Target, a Mur ligase C-terminal domain-containing protein from a Flavobacteriales bacterium: MDNETLHRLTAARNAADLVRARSRALGELVSAPHRLEFTGTLRGVEYINDSKATYLDASLAAIAAIEKPVVWITGALPEDARHEGVRSFLHEHLSALVLFGAEGAERVEELRPWMEQVYHATELRTAVFLAHELARSGDVVLFSPACPSGEGFANYEERGHAFKRMVRDL

Starting binder, a 118-residue nanobody: QVQLVQSGGGLVQAGGSLRLSCAASVRVSSLYFIGWYRQAPGKQRELVADINRDGIENYADSGKGRFTISRDNAKNTVYLQMNRLKPEDTAVYYCHALLISGEATEAWGQGTQVTVSS

Computed backbone of the complex, before any changes:
């Protein structure tokens, strides 16, 4: 296992623990817009907007902070996902992975031998609807794109607002 | 696995109308949703309208009140009626659908040009 990968996973868990401790200390969940922002619950599935996650470590921290099975919507598959440490982490925490964007169909097929529930959609809206169909009661649908906002959105705030609108349309 | 074949489109004067068609290789009533996106030169691709399995229609603000989506289950075809066209509606229109049947299948049509002259 790559030492850099281990450091990323350790940092993600530490950050998640601090976020949870602060939330409990306040007595109510207090979140910044677009950072682990609760969006709603539909048929026992929670929807969380983490559009502020513009790189992998931010998304790993978000996944680590969620103590429920995660359906992860991501805009990029990190190259580190080929490392055993990252694979093991994702396998333990994810019930499904949905990659969105113009490219990625071939990338998700490379993951299928070790992760059965891997999907691709070209549009974020399609990815959100697909995640909704995949999720079971008790799951969390996490929008944590692990990439900068692309040509589809001027910034991560517009991307996060778009996600919230798409959830309302479910 | 899902094939979408588009027809319609073309050149029209501002204020005119066009109807776009999209024929599916599977029953359109089985699609989770089907509809249109459009992309103008230099612009981001955007949703225009779609209709879901339950027959619920969704419209983007840009065409609301002027565009109507409809589904003909007997012909396996979805139509986009576009009225009172404006030069700003000039774009390539893409039929788009999602089928979920054990596996998820996203499909795109080949695109059709709509040009609205002033």
């Amino acid at each position: 296992m790559d030492n850099e990968t281990l450091h990323r996973l350790t940092a993600a868990r530490n950050a998640a623990d601090l976020v949870r401790a602060r939330s409990r200390a306040l007595g109510e969940l207090v979140s910044a817009p677009h950072r682990l922002e609760f969006t709603g619950t539909l048929r026992g599935v929670e929807y969380i907007n983490d559009s502020k996650a513009t790189y992998l470590d931010a998304s790993l921290a978000a996944i680590a902070a969620i103590e429920k099975p995660v359906v992860w919507i991501t805009g990029a598959l990190p190259e580190d996902a080929r490392h055993e440490g990252v694979r093991s982490f994702l396998h333990e925490h994810l019930s499904a992975l949905v990659l969105f964007g113009a490219e990625g169909a071939e990338r998700v097929e490379e993951l299928r031998p070790w992760m059965e529930q891997v999907y691709h959609a070209t549009e974020l809206r399609t990815a959100v609807f697909l995640a909704h169909e995949l999720a079971r009661s008790g799951d969390v649908v996490l929008f944590s794109p692990a990439c900068p906002s692309g040509e589809g959105f001027a910034n991560y705030e517009e991307r996060g607002h778009a996600f919230k609108r798409m959830v309302r349309d479910l | 696995q899902v094939q979408l074949v588009q027809s319609g489109g073309g050149l029209v004067q501002a204020g005119g109308s066009l109807r776009l068609s999209c024929a599916a290789s599977v029953r359109v009533s089985s699609l989770y949703f089907i509809g249109w996106y459009r992309q103008a030169p230099g612009k981001q691709r955007e949703l225009v309208a779609d209709i879901n399995r339950d027959g619920i229609e969704n419209y983007a603000d840009s065409g609301k009140g002027r565009f109507t989506i409809s589904r003909d289950n007997a012909k396996n075809t979805v139509y986009l009626q576009m009225n009172r066209l404006k030069p700003e509606d000039t774009a390539v229109y893409y039929c788009h659908a999602l089928l979920i049947s054990g596996e998820a299948t996203e499909a795109w049509g080949q695109g059709t040009q709509v040009t609205v002259s002033s």

Numbering is sequential along each chain and follows no antibody scheme. The site centres on a target helix bearing R125, T126, F129, L130 and E133, and the preceding strand and loop, Y119 to E123. The binder's CDR1 lies against F129, its CDR2 pairs with R125, and its CDR3 spans strand and helix. Framework residues meet target T122, E123, R125, E151 and G152. All structures and effects come from computation and interface scoring, not from experiment.

The first variant, R53K in the binder's CDR2, leaves predicted affinity about the same. Neither arginine nor lysine holds a lasting contact with the target here, and the positive charge is conserved. The starting design remains the incumbent.

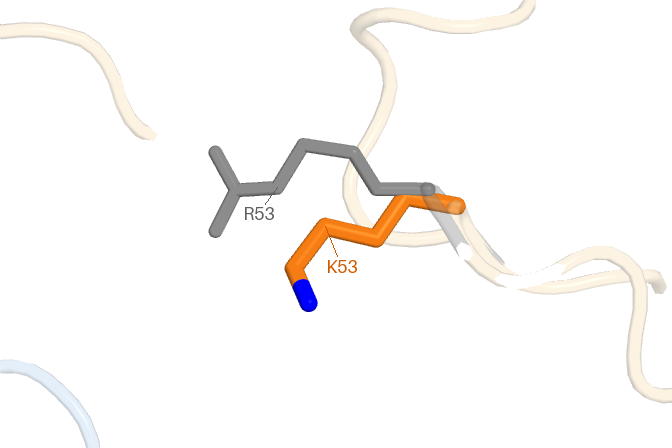
R53K, with the old side chain gray and the new one orange; target residues, otherwise blue, are too distant to appear. These views use one predicted model apiece and draw its polar contacts as dashes; the text follows the consensus of the predictions, so the two can differ.

L98T, in CDR3, is level with the incumbent by the score and is not kept. Leucine rests on target T126, while threonine touches both T126 and F129. Binder F33 shifts from target T126 to R125, and binder T105 gains contact with target L130 and a hydrogen bond to the H120 backbone. These adjustments may offset the loss of hydrophobic bulk.

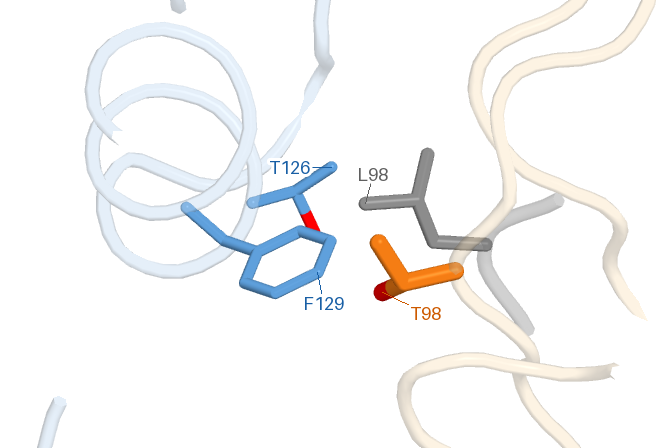
L98T beside target T126 and F129.

I100Q is predicted to bind worse. The CDR3 isoleucine lies against target L130 and E133, and with glutamine the binder cannot be placed reliably. A polar amide is probably a poor substitute for hydrocarbon next to L130.

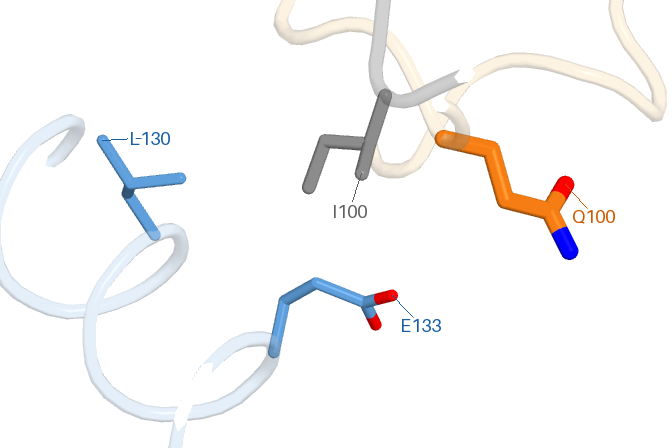
I100Q with target L130 and E133.

With Y32N, in CDR1, predicted binding is essentially unchanged, and the incumbent stays. Tyrosine leans on target F129, whereas the asparagine variant has no dependable pose, so contacts cannot explain why losing the ring costs so little.

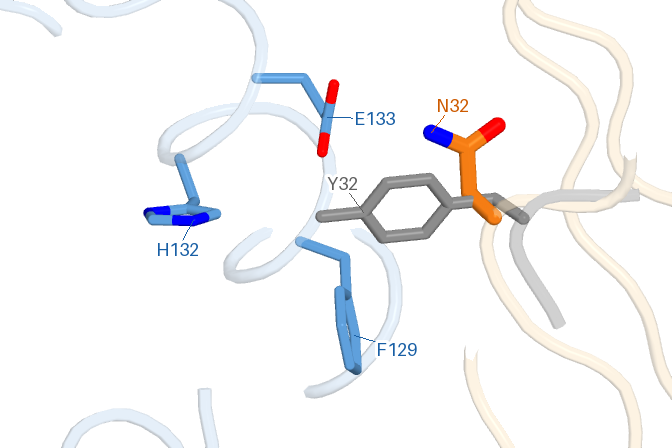
Y32N near target F129, H132 and E133.

Y32W/L98F is inferior by the score. It enlarges the side chains facing target F129 and T126, respectively, and the modelled complex becomes uncertain. Crowding against the helix is plausible, but neither mutation can be singled out.

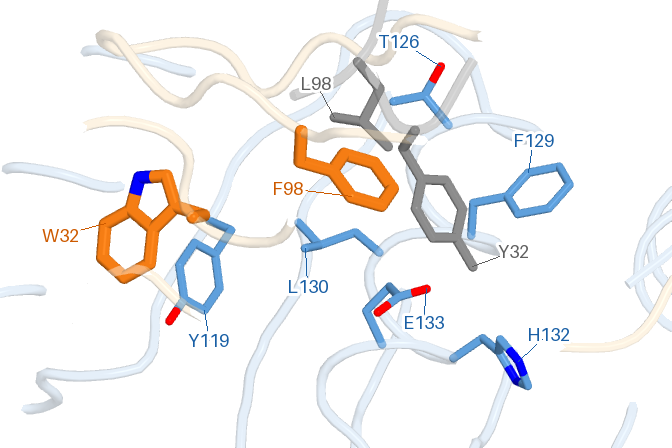
Y32W/L98F among target Y119, T126, F129, L130, H132 and E133.

F33L is predicted to bind far better and becomes the incumbent. Phenylalanine at this CDR1 position touches target T126 and F129, while leucine keeps only F129. The shorter contact list does not itself explain the gain. One possibility is that a smaller hydrophobic side chain lets neighbouring residues settle onto the helix: in this design binder L98 reaches target T126, F129 and L130, and binder H96 hydrogen-bonds to T126.

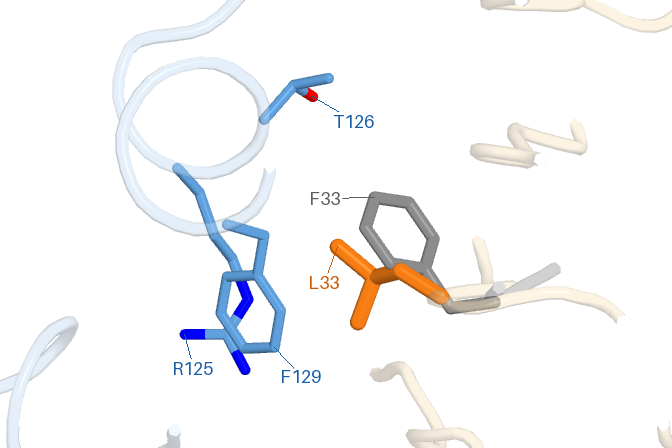
F33L facing target R125, T126 and F129.

For I100R/E106R, predicted affinity is far lower. In the incumbent's CDR3, E106 sits against target A121, T122 and T126 and hydrogen-bonds to both the backbone and side chain of T122, while I100 covers target L130. The variant yields no trustworthy pose. Arginine cannot accept hydrogen bonds as a carboxylate does, and at position 100 it brings charge to a hydrophobic contact, so either mutation could be responsible.

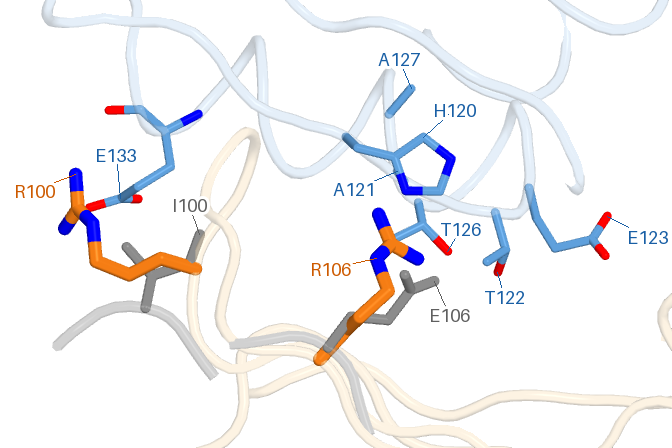
I100R/E106R laid onto the earlier pose, with target H120 to E123, T126, A127 and E133.

Y32L/D50E is predicted to diminish binding. Binder position 32, now beside target E133, keeps that contact as leucine. In CDR2, glutamate preserves the salt bridge to target R125 but loses the packing that aspartate has there. Binder N52 gains target F129, yet H96 loses its hydrogen bond to target T126, and I100 and A104 part from target E133 and Y119. The pair appears to loosen CDR3, though the share of each mutation is unknown.

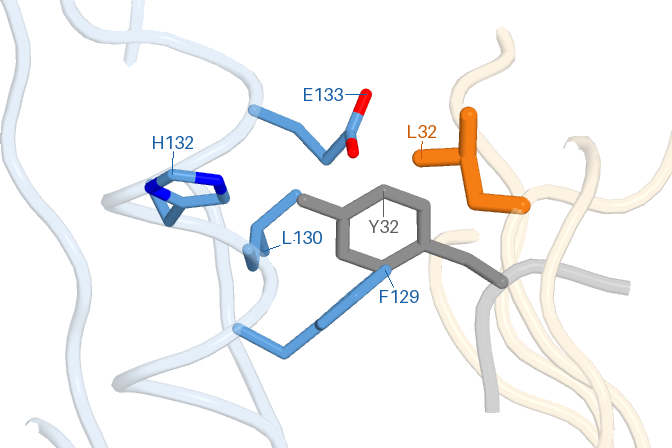
Y32L, from Y32L/D50E, with target F129, L130, H132 and E133.

N58I/L98R is far inferior by the score. Binder N58, in CDR2, only grazes target R125 and D169, whereas L98 is seated on target T126, F129 and L130. No reliable complex emerges for the variant. A long, charged side chain on that largely nonpolar patch is a likely liability, but the two mutations are not separated.

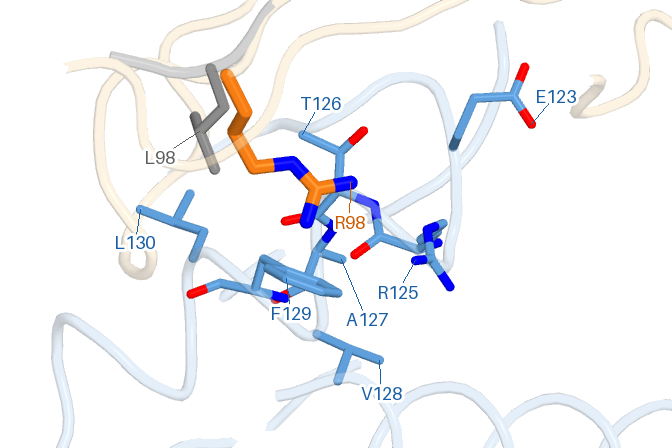
L98R, from N58I/L98R, laid onto the earlier pose beside target E123 and R125 to L130.

R53K/N58T is predicted to boost binding, and both mutations join F33L in the incumbent. Binder position 53 just brushes target E133 with either side chain. Threonine at 58 replaces a marginal contact with packing and a hydrogen bond to target R125, a combination suited to its methyl and hydroxyl groups. Since R53K alone made no difference, N58T is the likelier source of the gain, although that comparison comes from the starting design.

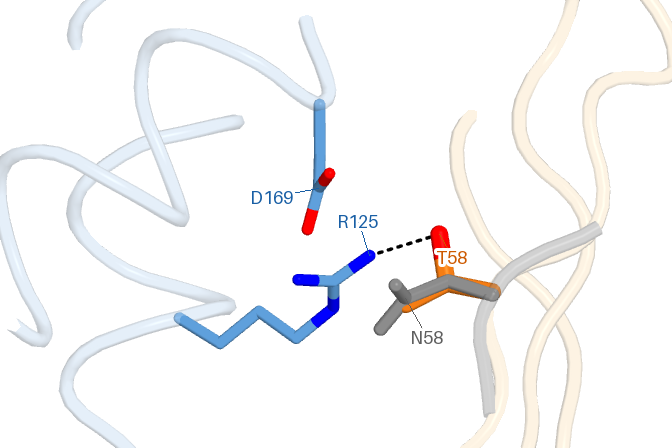
N58T, from R53K/N58T, with target R125 and D169.

E106M is predicted to bind far worse. The glutamate's hydrogen bonds to target T122 disappear, and the binder adopts another pose, with methionine against target R125, T126 and F129. Methionine has similar length but no carboxylate, which suggests that those polar bonds hold CDR3 in register. The I100R/E106R result fits this reading.

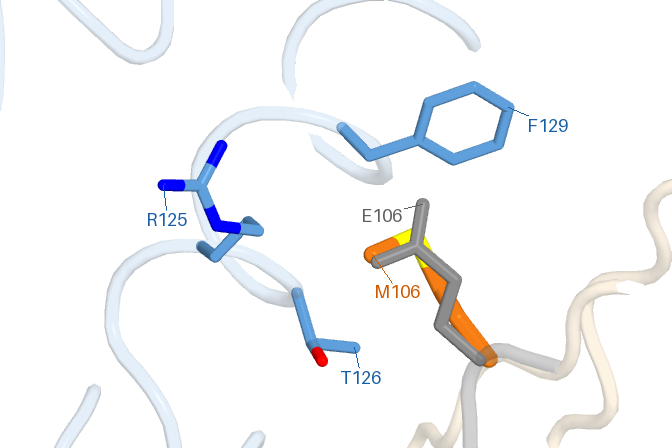
E106M with target R125, T126 and F129, the old binder laid onto the new pose.

Predicted affinity is lower with T58Y. Tyrosine lies along target R125 and extends to D169, but gives up the hydrogen bond to R125. A hydroxyl held close to the backbone seems to be worth more here than the wider reach of a ring.

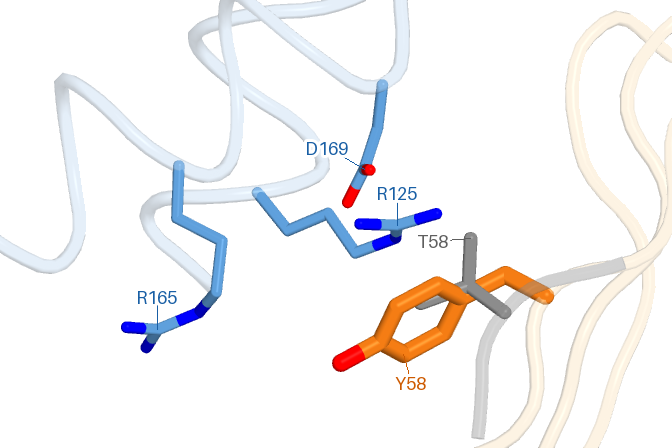
T58Y near target R125, R165 and D169.

L98N is predicted to diminish binding sharply. Leucine's seat on target T126, F129 and L130 gives way to an ill-defined complex. Asparagine is close to leucine in size, so its polarity is the probable difficulty.

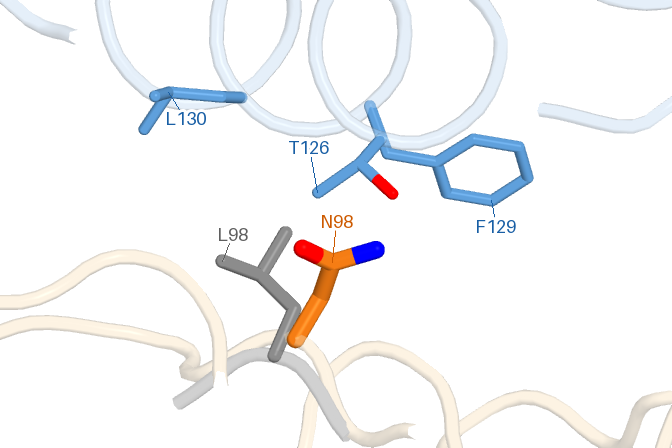
L98N laid onto the earlier pose, with target T126, F129 and L130.

By the score, L98I is far inferior to the incumbent. Isoleucine retains target T126 but loses F129 and L130. Although binder Y32 picks up F129, the hydrogen bonds from binder T58 to target R125 and from binder H96 to target T126 both vanish. Hydrophobicity alone is evidently insufficient, and shape seems to matter. Branching near the backbone cannot be the whole story, since similarly branched threonine was tolerated in the starting design. The position may have become more demanding after F33L.

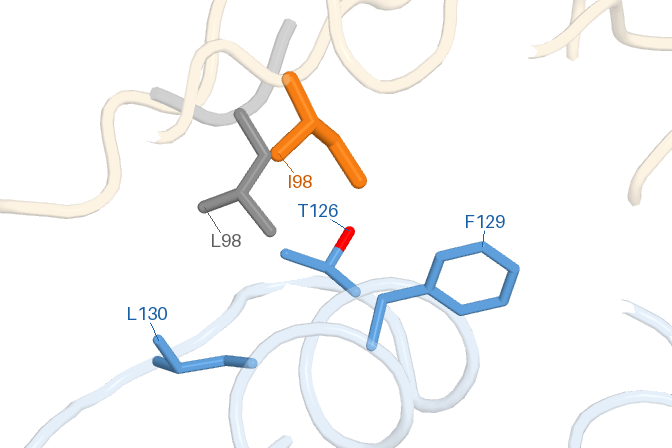
L98I against target T126, F129 and L130.

G102P has higher predicted affinity and is carried into the incumbent. Neither glycine nor proline at this CDR3 position makes a persistent target contact. Nearby, binder T105 gains target L130, while A104 leaves target Y119 and L130 and E106 leaves target T126. These exchanges do not clearly account for the gain. Proline restricts the backbone and may favor a loop shape that suits the site.

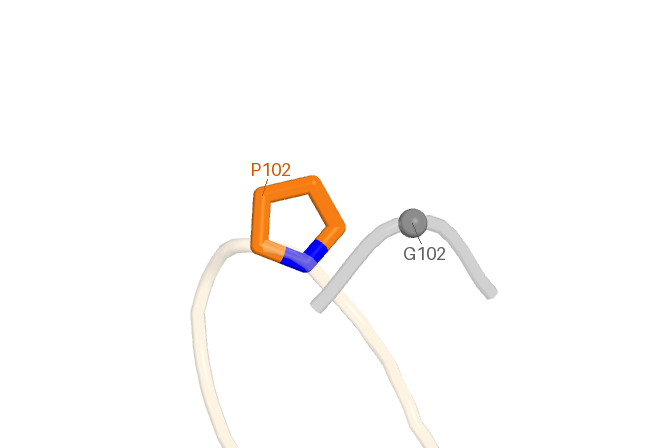
G102P, the old binder laid onto the new pose, with no target residue near enough to draw.

L33Y/T105V is predicted to bind much worse. Tyrosine still meets target F129, and valine keeps target L130 while adding Y119. CDR2 suffers, however: binder K53 loses target E133, and T58 loses both its packing and its hydrogen bond with target R125. A ring at 33 may displace that loop, consistent with the benefit of F33L, but a contribution from T105V cannot be excluded.

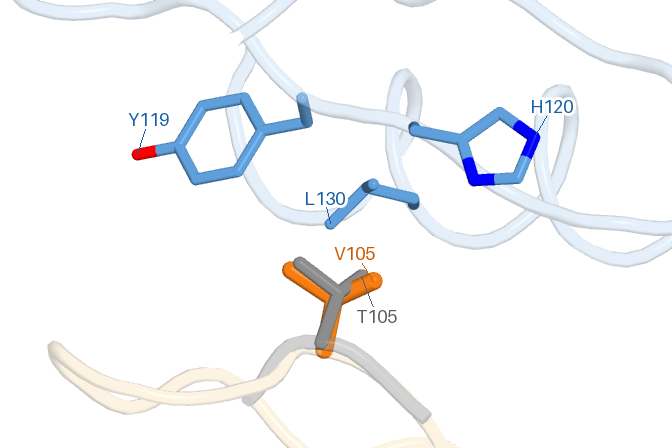
T105V, from L33Y/T105V, with target Y119, H120 and L130.

L98N, now made on the incumbent carrying P102, gives far lower predicted affinity. As before, leucine covers target T126, F129 and L130, and the asparagine variant finds no convincing placement. The proline does not appear to relax the demands on position 98.

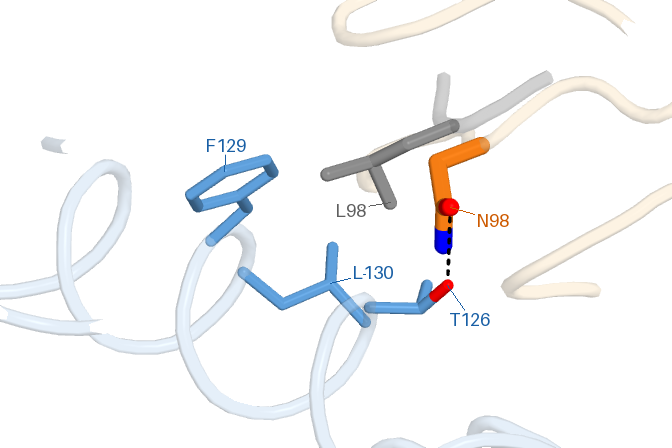
L98N beside target T126, F129 and L130.

The best design overall is F33L/R53K/N58T/G102P. It is predicted to bind far better than the start, and its interface is modelled with confidence.

Final sequence: QVQLVQSGGGLVQAGGSLRLSCAASVRVSSLYLIGWYRQAPGKQRELVADINKDGIETYADSGKGRFTISRDNAKNTVYLQMNRLKPEDTAVYYCHALLISPEATEAWGQGTQVTVSS

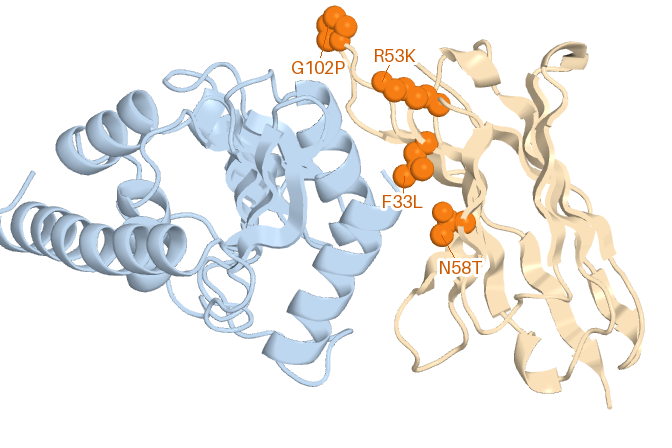
The whole final complex, with the target pale blue, the binder pale orange and the side chains that differ from the start as orange spheres.

For this target, the predictions favor closely fitted aliphatic side chains over the helix: binder L33 on target F129, L98 across target T126, F129 and L130, and I100 on target L130 and E133. Leucine is preferred to phenylalanine at 33 and to isoleucine at 98. Proline is favored over glycine at 102, perhaps for loop shape.

Around that centre, the favored design supplies polar partners. A carboxylate at binder 106 hydrogen-bonds to target T122, while the acidic D50 and the small hydroxyl-bearing T58 hold target R125. Binder H96 bonds to target T126, and K53 forms a salt bridge with target E133 in the final model, though lysine shows no advantage alone. The framework adds Y37, R45 and W108 around target E123, L47 on target R125, and Q44 on target E151 and G152, none of them tested by mutation.

The predictions argue against rings at binder 33 or 58, amides at 98 or 100, and removing the carboxylate at 106. They also disfavor variants that gain a local contact while giving up hydrogen bonds to target T122, R125 or T126.